The starting design was a 118-residue nanobody set against an NAD(P)-dependent oxidoreductase from Streptomyces, meeting it with all three CDRs and part of the framework. No binder described here was made or tested, and both the structures and the binding effects are predictions.

Target: MATVGAAVRALGPAGPRVIHMGGGAGLLNDGGVRFFDAPGFPEEFKPYAIGQIQALDAYLALDEGVTWTYLSPPPVHFAPGERTGRYRTGLDRPVAGADGQARISYEDYAAALVDEIETPRHLNRRFTVG

Starting nanobody: QVKLEESGGGLVQAGGSLRLSCAASGSISIVSTVGWFRQAPGKEREFVADIGFKGGSTYYADSVKGRFTIYRDNYKNTVYLQMNSLKPEDTAVYYCNAAIYGIPLDYWGQGTQVTVSS

Numbering is sequential along each chain, with no antibody scheme applied. On one side of the site, binder I30, I100, Y101 and I103 gathered around the target's helical F45. On the other, the target loop from V76 to E82 lay against binder S32, T33, F37, F47, N97 and A99. Binder D50 formed a salt bridge with target R103, and the end of CDR3 rested on target Y106. Each design was made from the best one so far, called the reference.

## D50F and P104L

Together, D50F and P104L lowered predicted affinity sharply. In the reference, D50 in CDR2 paired with target R103, and P104 in CDR3 sat against target F78 and Y106. The variant could not be placed reliably, so there were no new contacts to read. Losing either the charge or the proline's rigidity could have been responsible, and neither substitution was kept.

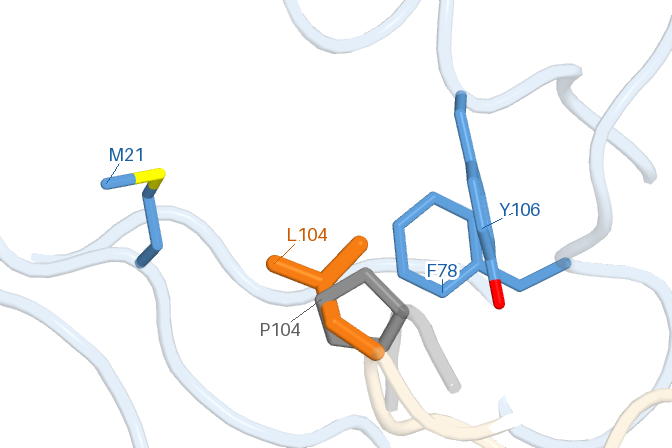
P104L is shown with the old side chain in gray, the new one in orange, and target M21, F78 and Y106 in blue. These views use one predicted model apiece and draw its polar contacts as dashes; the text goes by what most predictions agree on, which may be fewer bonds.

## Y101P

Y101P was worth a look, because it impaired modelled binding. The CDR3 tyrosine had spanned target P42, F45 and V76, whereas proline reached F45 and V76 but not P42. The smaller ring probably covered this hydrophobic patch less well, and it may also have constrained the loop. The tyrosine stayed.

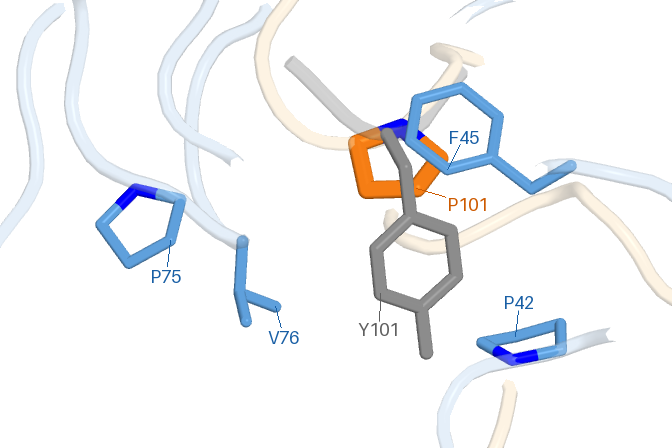
Y101P is shown beside target P42, F45, P75 and V76.

## T33N

For the binder carrying T33N, computed association was disfavored relative to the reference. This CDR1 position kept its contact with target A79 and gained a hydrogen bond to target H77, so the contacts alone did not explain the loss. Perhaps stripping water from the amide cost more than the bond returned. The substitution was dropped.

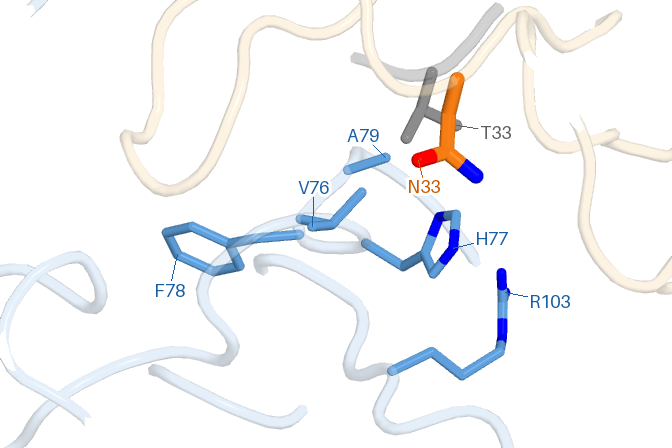
T33N is shown with the target's V76 to A79 stretch and R103.

## I100H and Y101K

The variant with I100H and Y101K was built from the reference and predicted to be much the weaker binder. Both original CDR3 residues had touched target F45, with Y101 also covering target P42 and V76. No dependable binding geometry emerged for the variant, which was discarded. Polar and charged side chains plausibly suited this greasy surface poorly, though their effects could not be separated.

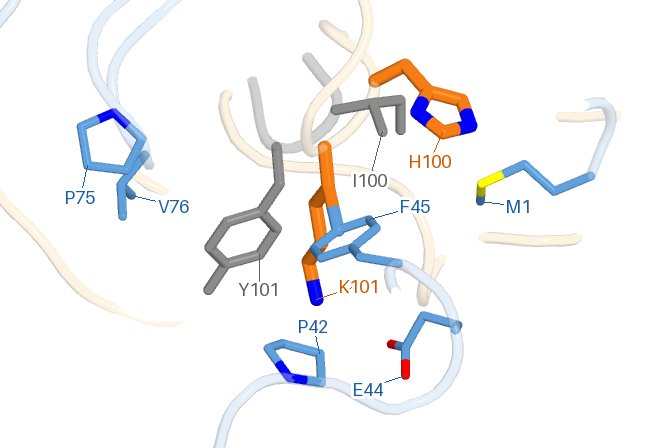
I100H and Y101K appear with target residues including P42, E44, F45 and V76.

## I30W

I30W lowered predicted affinity by a large margin. The CDR1 isoleucine had leaned on target E44 and F45, while tryptophan retained only F45. I suspect the broad, rigid indole could not settle against the helix as the compact, branched side chain had. Isoleucine was retained.

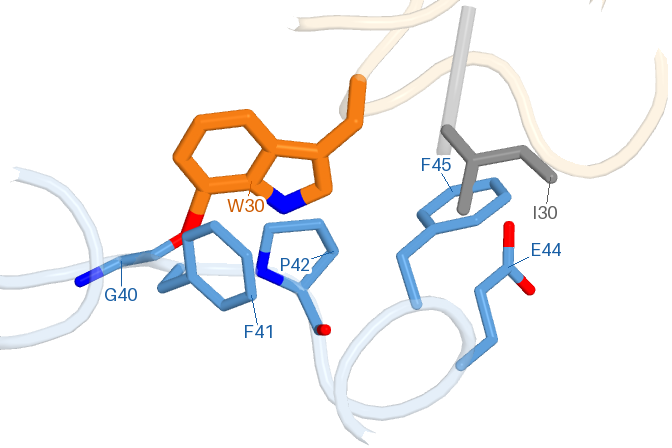
I30W is drawn near target F41, P42, E44 and F45.

## T33V and G52E

The pairing of T33V and G52E deserved a look, because it improved predicted binding. Binder V33 kept the threonine's contact with target A79 and added H77. In CDR2, where G52 had made no steady contact, glutamate lay along target V76 and H77 and hydrogen-bonded to the histidine. Elsewhere, binder D50 lost its salt bridge to target R103, and binder S57 drew back from target Q101.

Enclosing H77 between a nonpolar neighbour and a polar partner probably outweighed those losses, although neither substitution was tried alone. Both were carried forward in the new reference.

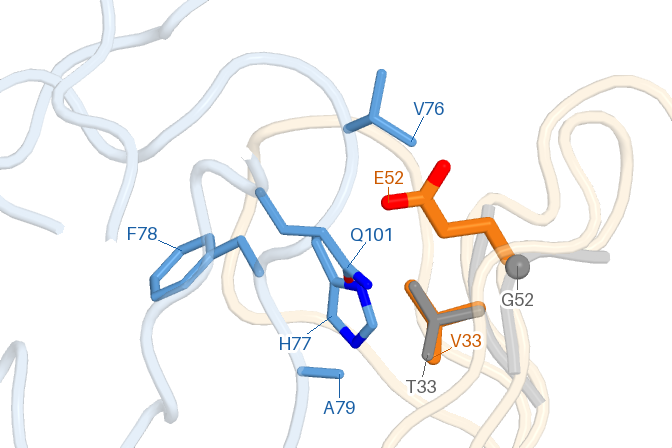
T33V and G52E are shown with target V76, H77, F78, A79 and Q101.

## D106W

With D106W, modelled association was less favorable than for the reference. At the end of CDR3, tryptophan touched target P80 and Y106 just as aspartate had, and binder S57 regained target Q101. These contacts gave no clear reason for the decline, though the large ring may have been awkward to accommodate. It was not adopted.

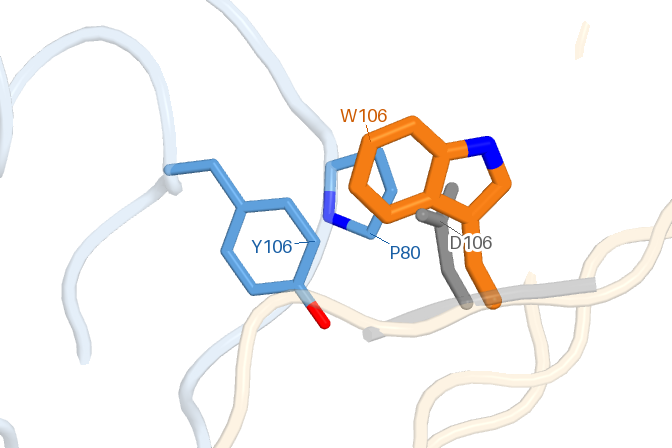
Binder D106W is shown beside target P80 and Y106.

## Y59F

The Y59F variant, made from the reference, was predicted to be neither appreciably stronger nor weaker. Either ring at this CDR2 position lay against target R103, suggesting that the aromatic face made the contact and the hydroxyl added little. The reference kept its tyrosine.

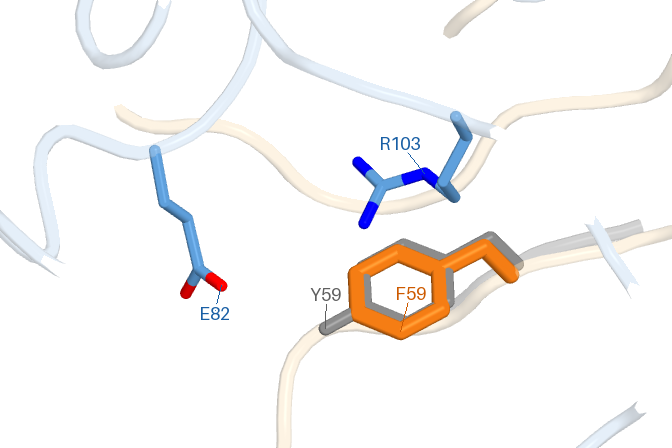
Y59F is drawn with target E82 and R103.

## K54N

K54N left computed affinity essentially unchanged. Neither lysine nor asparagine at this CDR2 position made a lasting contact with the target, which probably explains why removing the charge mattered so little. The substitution was not carried forward.

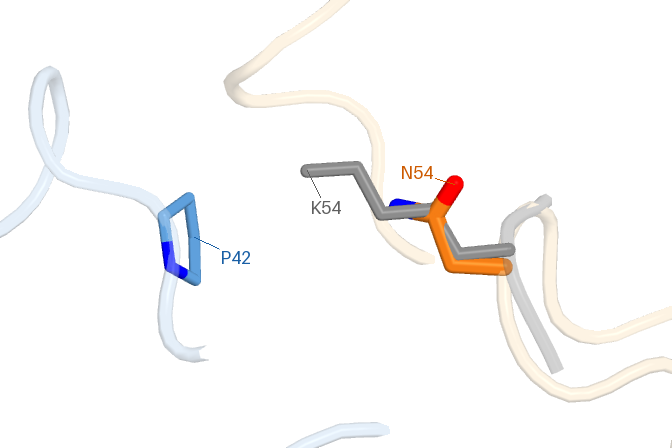
K54N is shown with target P42.

## D50S and D106Y

D50S with D106Y merited attention, because it severely impaired predicted binding. In the reference, binder D50 hydrogen-bonded to target H77, which the shorter serine only grazed. The new tyrosine at binder position 106 kept target P80 but lost target Y106, while binder Y59 gained a contact with H77. Both the lost hydrogen bond and the added bulk may have hurt, the latter echoing D106W. The reference stood.

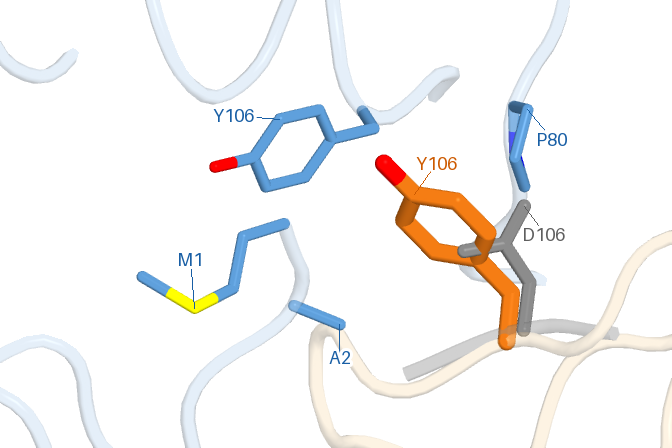
Binder D106Y is shown with target M1, A2, P80 and Y106.

## S57N and I103V

For the binder carrying S57N and I103V, predicted association was on par with the reference. In CDR2, asparagine rested against target Q101, which serine had only brushed. In CDR3, valine preserved the contact with target F45 and the backbone hydrogen bond to target Y106, and also met target V4. It seemed a fair stand-in for isoleucine, but the added contacts brought no evident gain and neither substitution was kept.

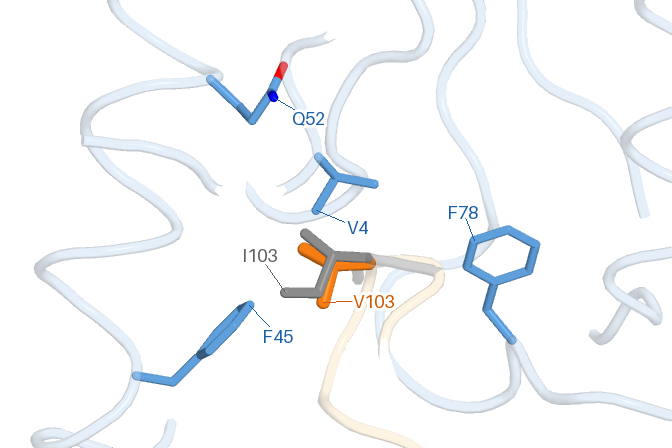
I103V is drawn among target V4, F45, Q52 and F78.

## Y101F and D106G

Built from the reference, the design with Y101F and D106G was computed to bind about equally well. Phenylalanine stayed on target F45 but exchanged P42 and V76 for Y48 and A49, while glycine gave up the aspartate's contacts with target P80 and Y106. Binder S32 lost its hold on target V76 and binder I103 left F45, whereas binder S29 settled against target E44.

An aromatic ring at 101 may have been enough to sustain the rearranged interface, though opposing effects could also have cancelled. The reference was unchanged.

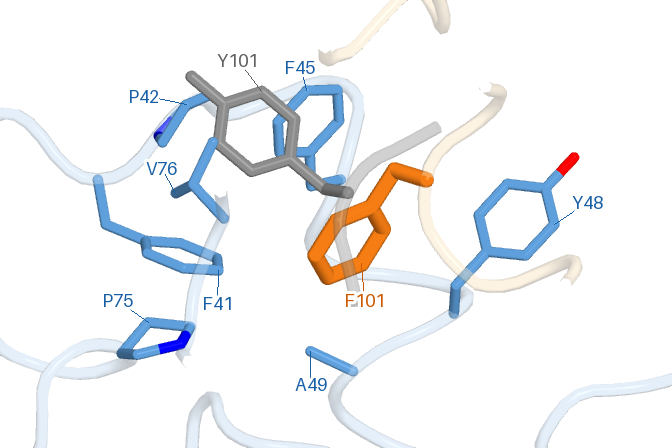
Y101F appears with target residues including P42, F45, Y48, A49 and V76.

## D50R and Y101E

D50R and Y101E together lowered modelled affinity steeply. Arginine replaced the hydrogen bond to target H77 with a positive charge close to target R103, and glutamate kept only target V76, losing P42 and F45. The nanobody shifted: its E52 and Y59 made a salt bridge and a hydrogen bond, respectively, to R103, but its S29 and S32 lost their hydrogen bonds to target E44 and V76. Charge repulsion and lost aromatic packing were both plausible causes, and the pair was discarded.

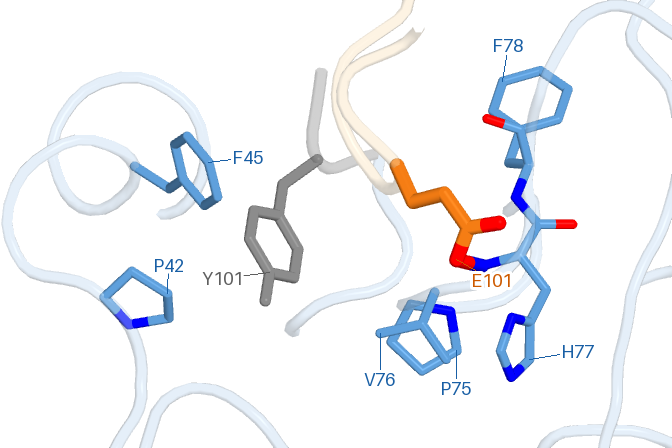
Y101E is shown with target P42, F45 and the P75 to F78 stretch.

## I100G

I100G was of interest, because it improved computed binding. The CDR3 isoleucine had pressed against target F45, whereas glycine only skimmed F45, V76 and F78. The gains lay elsewhere: binder I30 reached target Y48, binder Y59 met target H77, and binder D50 recovered its salt bridge with target R103. In exchange, binder S32 and E52 lost their packing against target V76, and binder D106 left target P80.

My reading is that removing the side chain, or freeing the backbone, let the surrounding loops seat better. This design became the reference.

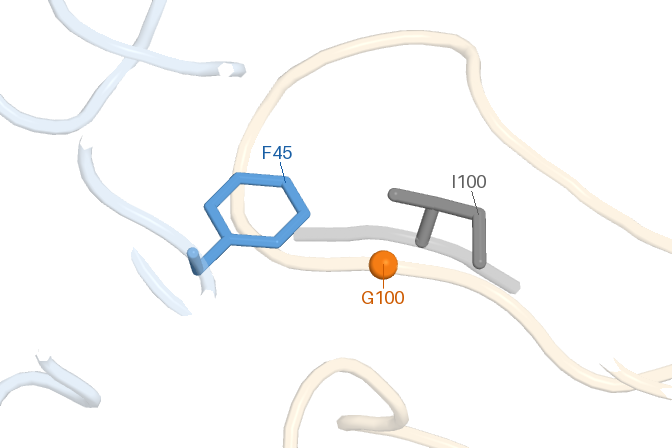
I100G is shown beside target F45.

## G102D and I103T

With G102D and I103T in CDR3, predicted association was disfavored relative to the reference. Glycine had made a backbone hydrogen bond with target G24. Aspartate bonded to the backbone of target G24 and A25 and touched G23, G24, F45 and P75. Threonine kept target F45 but lost the isoleucine's contact with Y48.

Binder D106 regained target P80, but binder I30 left Y48, binder L105 left F45, and the salt bridge from binder D50 broke. Thinner hydrophobic cover on the helix may have outweighed the aspartate's gains, though either substitution could have caused it. Neither was kept.

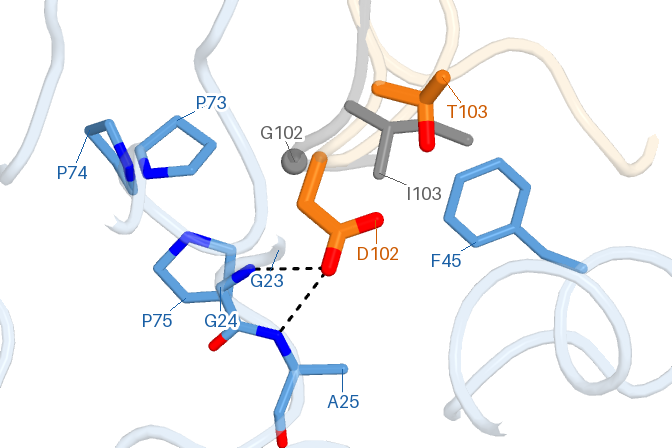
G102D and I103T are drawn with target residues including G23, G24, A25, F45 and P75.

## What this target wants from a binder

The best design carried T33V, G52E and I100G. It had a confidently modelled interface and was predicted to bind far better than the start.

Final nanobody: QVKLEESGGGLVQAGGSLRLSCAASGSISIVSVVGWFRQAPGKEREFVADIEFKGGSTYYADSVKGRFTIYRDNYKNTVYLQMNSLKPEDTAVYYCNAAGYGIPLDYWGQGTQVTVSS

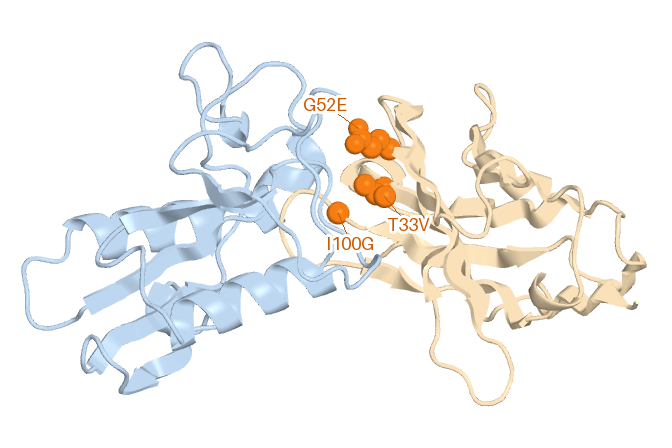
The whole final complex is shown with the target in pale blue, the binder in pale orange, and the side chains that differ from the start as orange spheres.

The predictions favored hydrophobic cover over target F45 and Y48, supplied by binder I30, I103 and L105 and an aromatic ring at 101. Beside these, glycine did better than isoleucine at 100. Around target H77 and R103, they favored valine at binder position 33 together with glutamate at 52, aspartate at 50 and an aromatic ring at 59. Binder F37, F47, N97, A99 and W108 lined the target's A79 to E82 stretch, and binder E44 paired with target R83, but none of these was varied. Binder P104 remained against target F78 and Y106.

The predictions argued against large aromatics at binder positions 30 and 106, asparagine at 33 and proline at 101. Every design that replaced D50 or put a charge at 101 fared far worse, although each carried a second substitution. Extra hydrogen bonds did not reliably help, and what a substitution did to the seating of its neighbours appeared to matter as much as its own contacts.